Side-chain changes in a minibinder against a hemerythrin-like protein

The target is a hemerythrin-like domain-containing protein, possibly a single domain of it: MTQILPLAGVEFLDDATRPPPVALENVTEEQRQPGLHLRMVHDHLRHNMRTLGKLIERAKAGSVTAAQIEAETSELAIVANYRRFGNLCGQHCQIVNTHHSIEDYAIFPALAEQGEAFRKIADRLRAEHVVVHELLVRLVDALNTLAADPTPTNFETTLTIYHALERVLLSHLGYEEDAMGDALGYFSIGA

The starting design is a 65-residue minibinder with three helices: SLTRTQRRVIRALARVVARFAEDHRAEHGRPMNDADFAFFRAMLRLFFSRRTIRNAHALYERNAQ

Predicted complex (target, then binder):
């Protein structure tokens, strides 16, 4: 029963309804560079997402021994990552939120000015950020609960939210690269 | 000289800096320190030139007076 509740009320978007990328004519190699840098940012987000998943799984694997670890030895690196910045999503959540804030407030408005097709893409990307943000908030809450009470149920709750976030975020990053990458340089948005 | 798009981005970025600084103070009970700003500027450098970031930060500082 409780496993369904972690995602209750999340307004997941259907990837099939994404506005298609706009073909841009005569994009120069220099103009492609901001989109390549966007991919570099996204590769950091992908790496951090995978690292967070590994940390949750490692903590789960040691959860039978969590009380023993506190009595015998300390896994401070795992706990420190749990506790910082909403206590477990720490730096990853800050990086994702900062990246999306820069996009929402500075990049997407400039993209939307370039035409109706780009406005639809920008609106969709912003809507996807809302879903990512909701899942990040739920994951932080779940990790805080897990840190305070590492039960099998709380691990399942955390992993359910983590996997939903992983799927949504990775799909979003790929779409953003396809739909906006060349436009950043083409329209001098990321100069 | 700056294009119209670049000027709009600079103004938007100054507002982003202000929002991030306000959110940081609300969450941590203290102003952003040098490391907090360095992290934020590093995130911006993946999208924007050093000149654009400098212009946005200068605008943020003028607006905060």
């Amino acid at each position: 029963m409780t496993q369904i509740l972690p995602l209750a009320g999340v307004e997941f978007l259907d990837d099939a309804t994404r506005p298609p990328p706009v073909a841009l004519e005569n994009v120069t190699e220099e103009q492609r560079q901001p989109g390549l840098h966007l991919r570099m940012v996204h590769d950091h987000l992908r790496h951090n997402m995978r690292t967070l998943g590994k940390l949750i799984e490692r903590a789960k694997a040691g959860s039978v021994t969590a009380a023993q670890i506190e009595a015998e030895t300390s896994e401070l690196a795992i706990v420190a990552n749990y506790r910082r910045f909403g206590n477990l999503c720490g730096q990853h959540c800050q990086i994702v939120n900062t990246h999306h804030s820069i996009e929402d407030y500075a990049i997407f408005p400039a993209l939307a000015e370039q035409g109706e097709a780009f406005r639809k893409i920008a609106d969709r990307l912003r809507a996807e950020h809302v879903v990512v943000h909701e899942l990040l908030v739920r994951l932080v809450d779940a990790l805080n609960t897990l840190a305070a009470d590492p039960t099998p149920t709380n691990f399942e709750t955390t992993l359910t939210i983590y996997h939903a976030l992983e799927r949504v975020l990775l799909s979003h990053l790929g779409y953003e690269e396809d739909a906006m990458g060349d436009a950043l340089g083409y329209f001098s948005i990321g100069a | 000289s700056l294009t119209r798009t670049q000027r709009r981005v600079i103004r938007a970025l100054a507002r982003v800096v202000a929002r991030f600084a306000e959110d940081h103070r609300a969450e941590h009970g203290r102003p952003m320190n040098d490391a907090d700003f360095a992290f934020f500027r590093a995130m911006l450098r993946l999208f924007f030139s050093r000149r654009t970031i400098r212009n946005a930060h200068a605008l943020y500082e003028r607006n905060a007076q």

Nothing here has been tested at the bench; the structures and the effects on binding all come from a model.

The binder's first helix lies along target T98, Y105 and A106, and its R8 forms a salt bridge with target E113. The second helix covers target I95, T98, H99 and I102 and sets binder F47 into a largely hydrophobic pocket. Binder F48, in the following loop, and T52, in the third helix, reach the target's C-terminal tail.

1. F40S, in the binder's second helix, leaves computed binding about the same. The phenyl ring rests on target T98, whereas serine makes no lasting contact. Binder F20 gains a contact with target I102, which may offset the loss. The starting design stays in place.

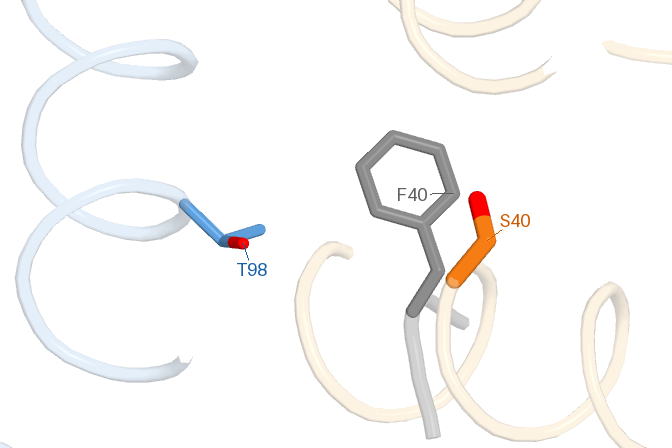
F40S beside target T98, with the old side chain in gray, the new one in orange and target residues in blue. The close-ups each come from a single predicted structure, whose polar contacts are dashed; the description keeps to bonds found in a majority of the models.

2. With V9L, in the first helix, the design is less likely to bind, by the model. Valine only grazes target A106, A110 and I189, and with leucine the model cannot place the binder reliably. Perhaps the longer side chain lacks room. V9 stays.

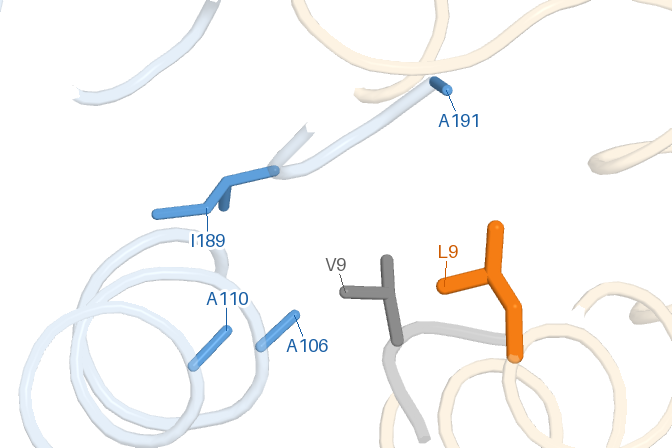
V9L with target A106, A110, I189 and A191.

3. F40L returns to position 40, and computed binding goes up. Leucine only brushes target T98, while binder F39 now packs against that residue. Since serine brings no gain, a smaller side chain that is still hydrophobic may be what helps its neighbors settle. F40L is carried forward.

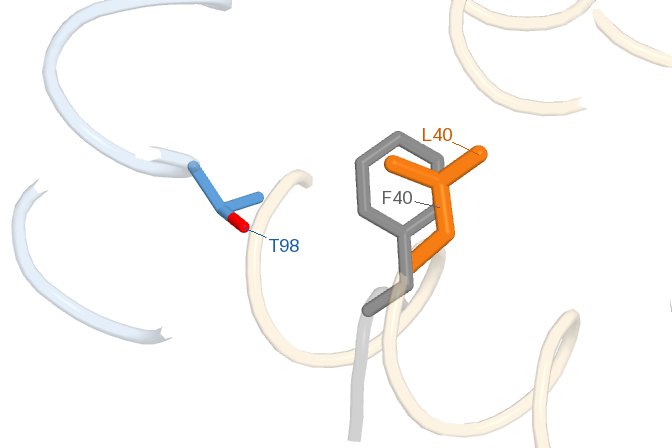
F40L next to target T98.

4. T5H, near the start of the first helix, outperforms the best design so far in silico. Threonine leans on target I189, whereas histidine just reaches S188. Binder F20 gains contacts with target S101 and I102, and binder F47 forms a backbone hydrogen bond with target A191. Meanwhile, binder R8 stops packing against target E113, and binder A12 and L13 against target A106. The benefit may therefore come from a shift in how the whole binder sits. T5H is kept.

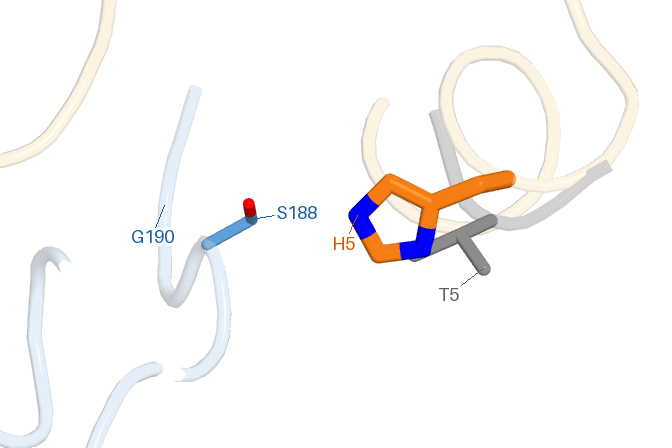
T5H with target S188 and G190, the old binder laid onto the new pose.

5. For F48Y, in the loop after the second helix, the predicted effect is positive. At this stage phenylalanine lies against target A106, I107 and G190. Tyrosine keeps I107 and G190 and trades A106 for A191. A ring with a polar tip plausibly suits this boundary between a hydrophobic surface and the end of the target chain. F48Y joins the best design so far.

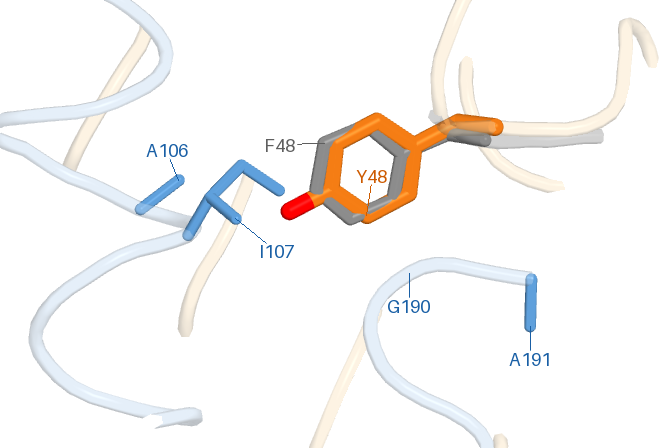
F48Y among target A106, I107, G190 and A191.

6. F39L, in the second helix, sends computed binding down. Phenylalanine spans target Q94, I95 and T98, but leucine retains only Q94. The broad ring seems to cover this stretch of helix in a way that the smaller side chain cannot, and F39 stays.

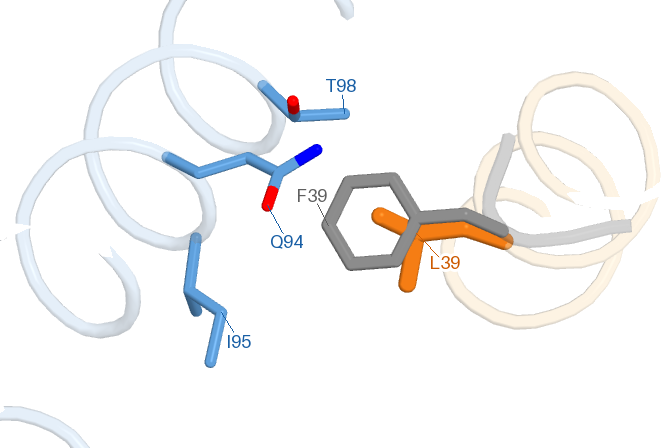
F39L with target Q94, I95 and T98.

7. R19W, in the first helix, makes the design far less likely to bind, by the model. Tryptophan keeps arginine's contact with target Y105 and adds S101. However, binder F20 loses its packing on Y105, binder D23 its hydrogen bond to Y105, and binder L40 a contact it has by now with target I102. The rigid indole probably gains its place at its neighbors' expense. R19 is retained.

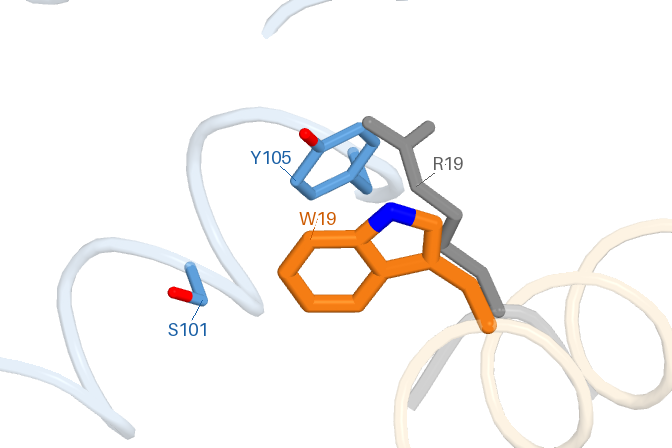
R19W beside target S101 and Y105.

8. D23F, a turn further along the same helix, has a strongly negative predicted effect. Aspartate hydrogen-bonds to target Y105, while phenylalanine can only pack against it. Binder F20 also loses Y105, and binder L40 loses target I102. This suggests that the polar link helps align the nearby hydrophobic contacts. The mutation is dropped.

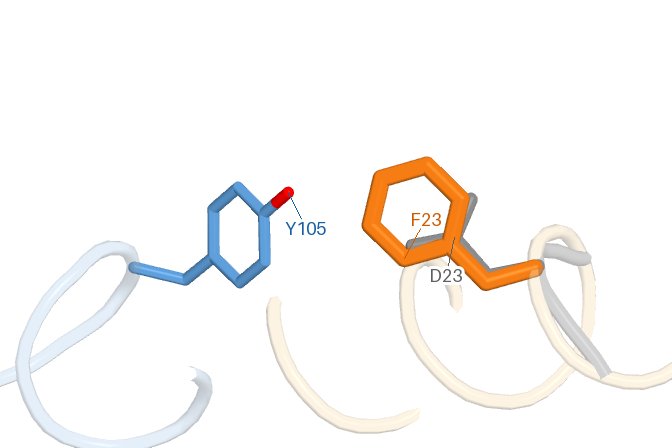
D23F next to target Y105.

9. N63Q, late in the third helix, performs about as well in silico as the best design so far. Neither amide side chain holds a contact with the target, so an extra methylene would be expected to matter little. N63 stays.

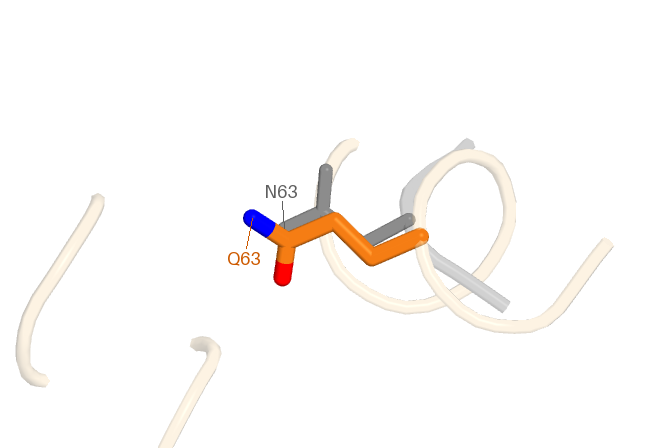
N63Q, with no target residue near enough to draw.

10. With F47L, in the second helix, computed binding falls sharply. Phenylalanine sits among target L38, H99, I102, E103, I107 and L184, with its backbone bonded to A191. The leucine design has no dependable pose. Leucine is hydrophobic too, so the pocket likely needs the size and flat shape of a ring. F47 is retained.

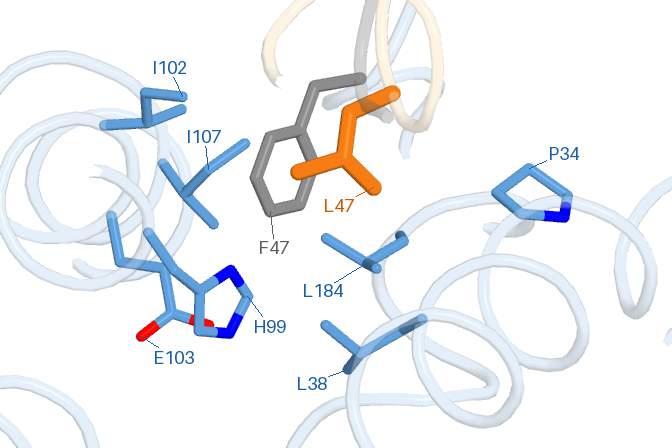
F47L with target residues including L38, H99, I102, E103, I107 and L184.

11. Y48V, in the binder's loop, underperforms in silico by a wide margin. Tyrosine bridges target I107 and the tail residues G190 and A191, whereas with valine the model is unsure where the binder sits. A short, branched side chain presumably cannot span that gap. Y48 stays.

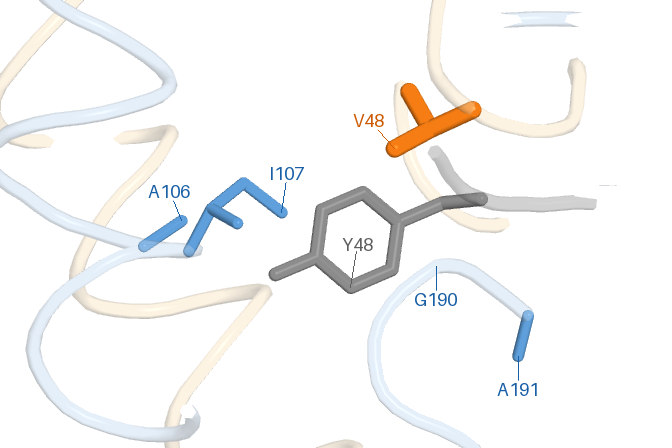
Y48V with target A106, I107, G190 and A191.

12. R19P puts proline into the first helix, and the predicted effect is strongly negative. Proline still touches target Y105, and binder H5 gains a hydrogen bond to the backbone of target S188, but binder F20 loses target I102 and Y105. Lacking a backbone NH, proline may distort the helix that positions F20. As with tryptophan, the substitution disturbs a neighbor, and it is not kept.

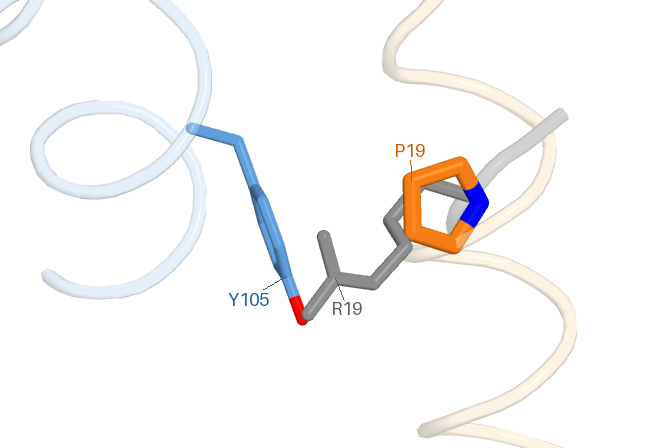
R19P beside target Y105.

13. L46T, in the second helix, makes the design more likely to bind, by the model. Leucine contacts target H37, L38 and V41, while threonine keeps only V41. Elsewhere, binder H5 gains a hydrogen bond to the backbone of target S188. That bond also appears with R19P, so the contacts do not clearly explain the gain. L46T is carried forward.

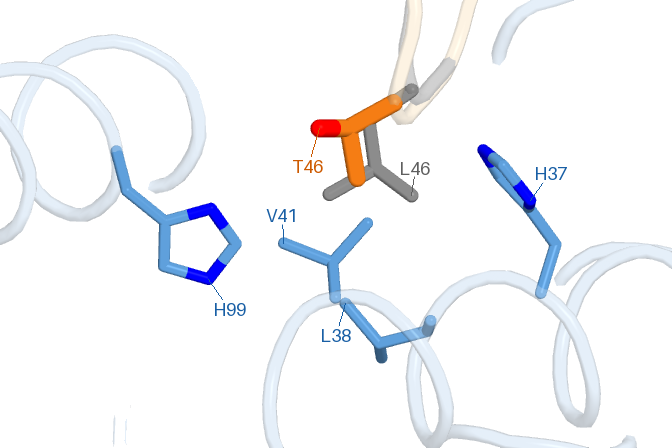
L46T with target H37, L38, V41 and H99.

14. F47Y, at the next position, leaves computed binding essentially unchanged. Tyrosine keeps most of the pocket contacts, exchanges target I102 for M180 and hydrogen-bonds to target E103. Binder R8 loses its salt bridge with target E113. The pocket appears to accept either ring, with gains and losses roughly cancelling. F47 stays.

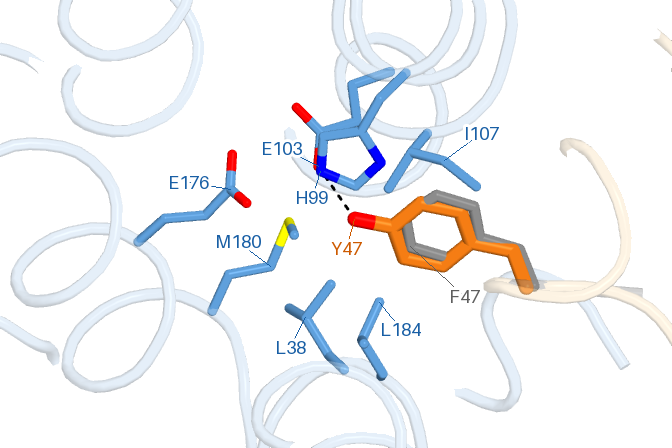
F47Y among target L38, H99, E103, I107, E176, M180 and L184.

15. With Y48R, in the loop, the design is much less likely to bind, by the model. Tyrosine's fit against target I107, G190 and A191 gives way to an uncertain pose. Arginine is long but flexible and charged, so this result and Y48V together suggest that the site favors an aromatic ring over reach alone. Y48 is retained.

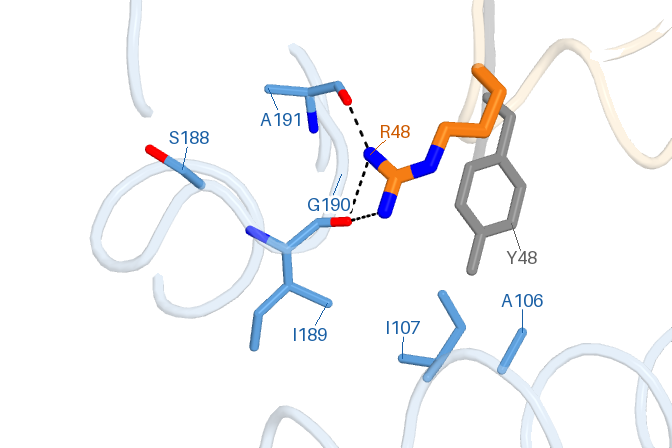
Y48R with target A106, I107 and S188 through A191.

16. F20T, in the first helix, underperforms in silico. Phenylalanine lies across target T98, S101, I102 and Y105, while threonine keeps no stable contact. It is probably too short to reach this face of the target helix, and F20 stays.

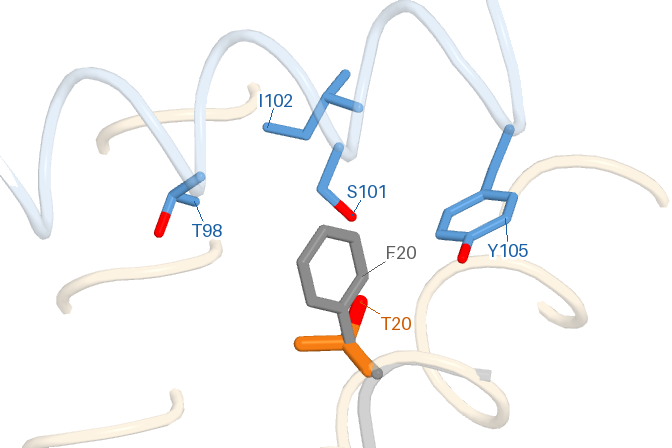
F20T with target T98, S101, I102 and Y105.

The best design overall is design 13, which carries T5H, F40L, L46T and F48Y: SLTRHQRRVIRALARVVARFAEDHRAEHGRPMNDADFAFLRAMLRTFYSRRTIRNAHALYERNAQ

By the model, it is far more likely to bind than the starting design, and its interface is predicted with confidence.

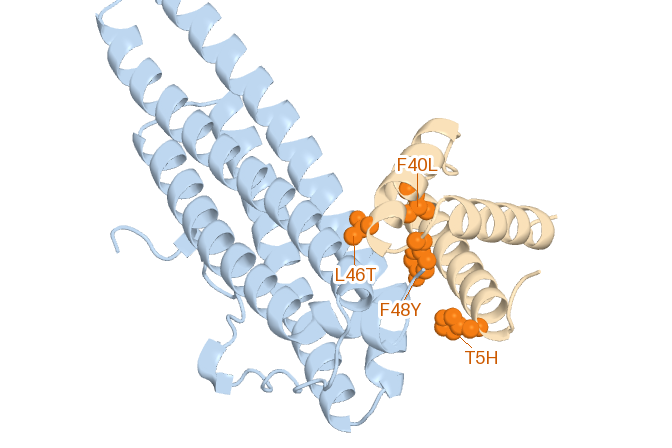
The final complex, with the target in pale blue, the binder in pale orange and the side chains that differ from the start as orange spheres.

The predictions favor a binder that brings aromatic rings to this target. Binder position 47 takes phenylalanine or tyrosine in the pocket around target L38, H99, I107 and L184. Position 48 does best with tyrosine, between target I107 and the tail. Binder F20 and F39 cover the target helix from Q94 to Y105, alongside binder M43 and L44, which are not varied here.

Around that core, the predictions favor keeping binder R19 and D23 against target Y105, with histidine at binder position 5 near the tail. Smaller side chains can help at binder positions 40 and 46, where leucine and threonine respectively are preferred. The changes to avoid, by the model, are non-aromatic replacements at binder positions 20, 39, 47 and 48, leucine at 9, bulky rings at 19 or 23, and proline at 19.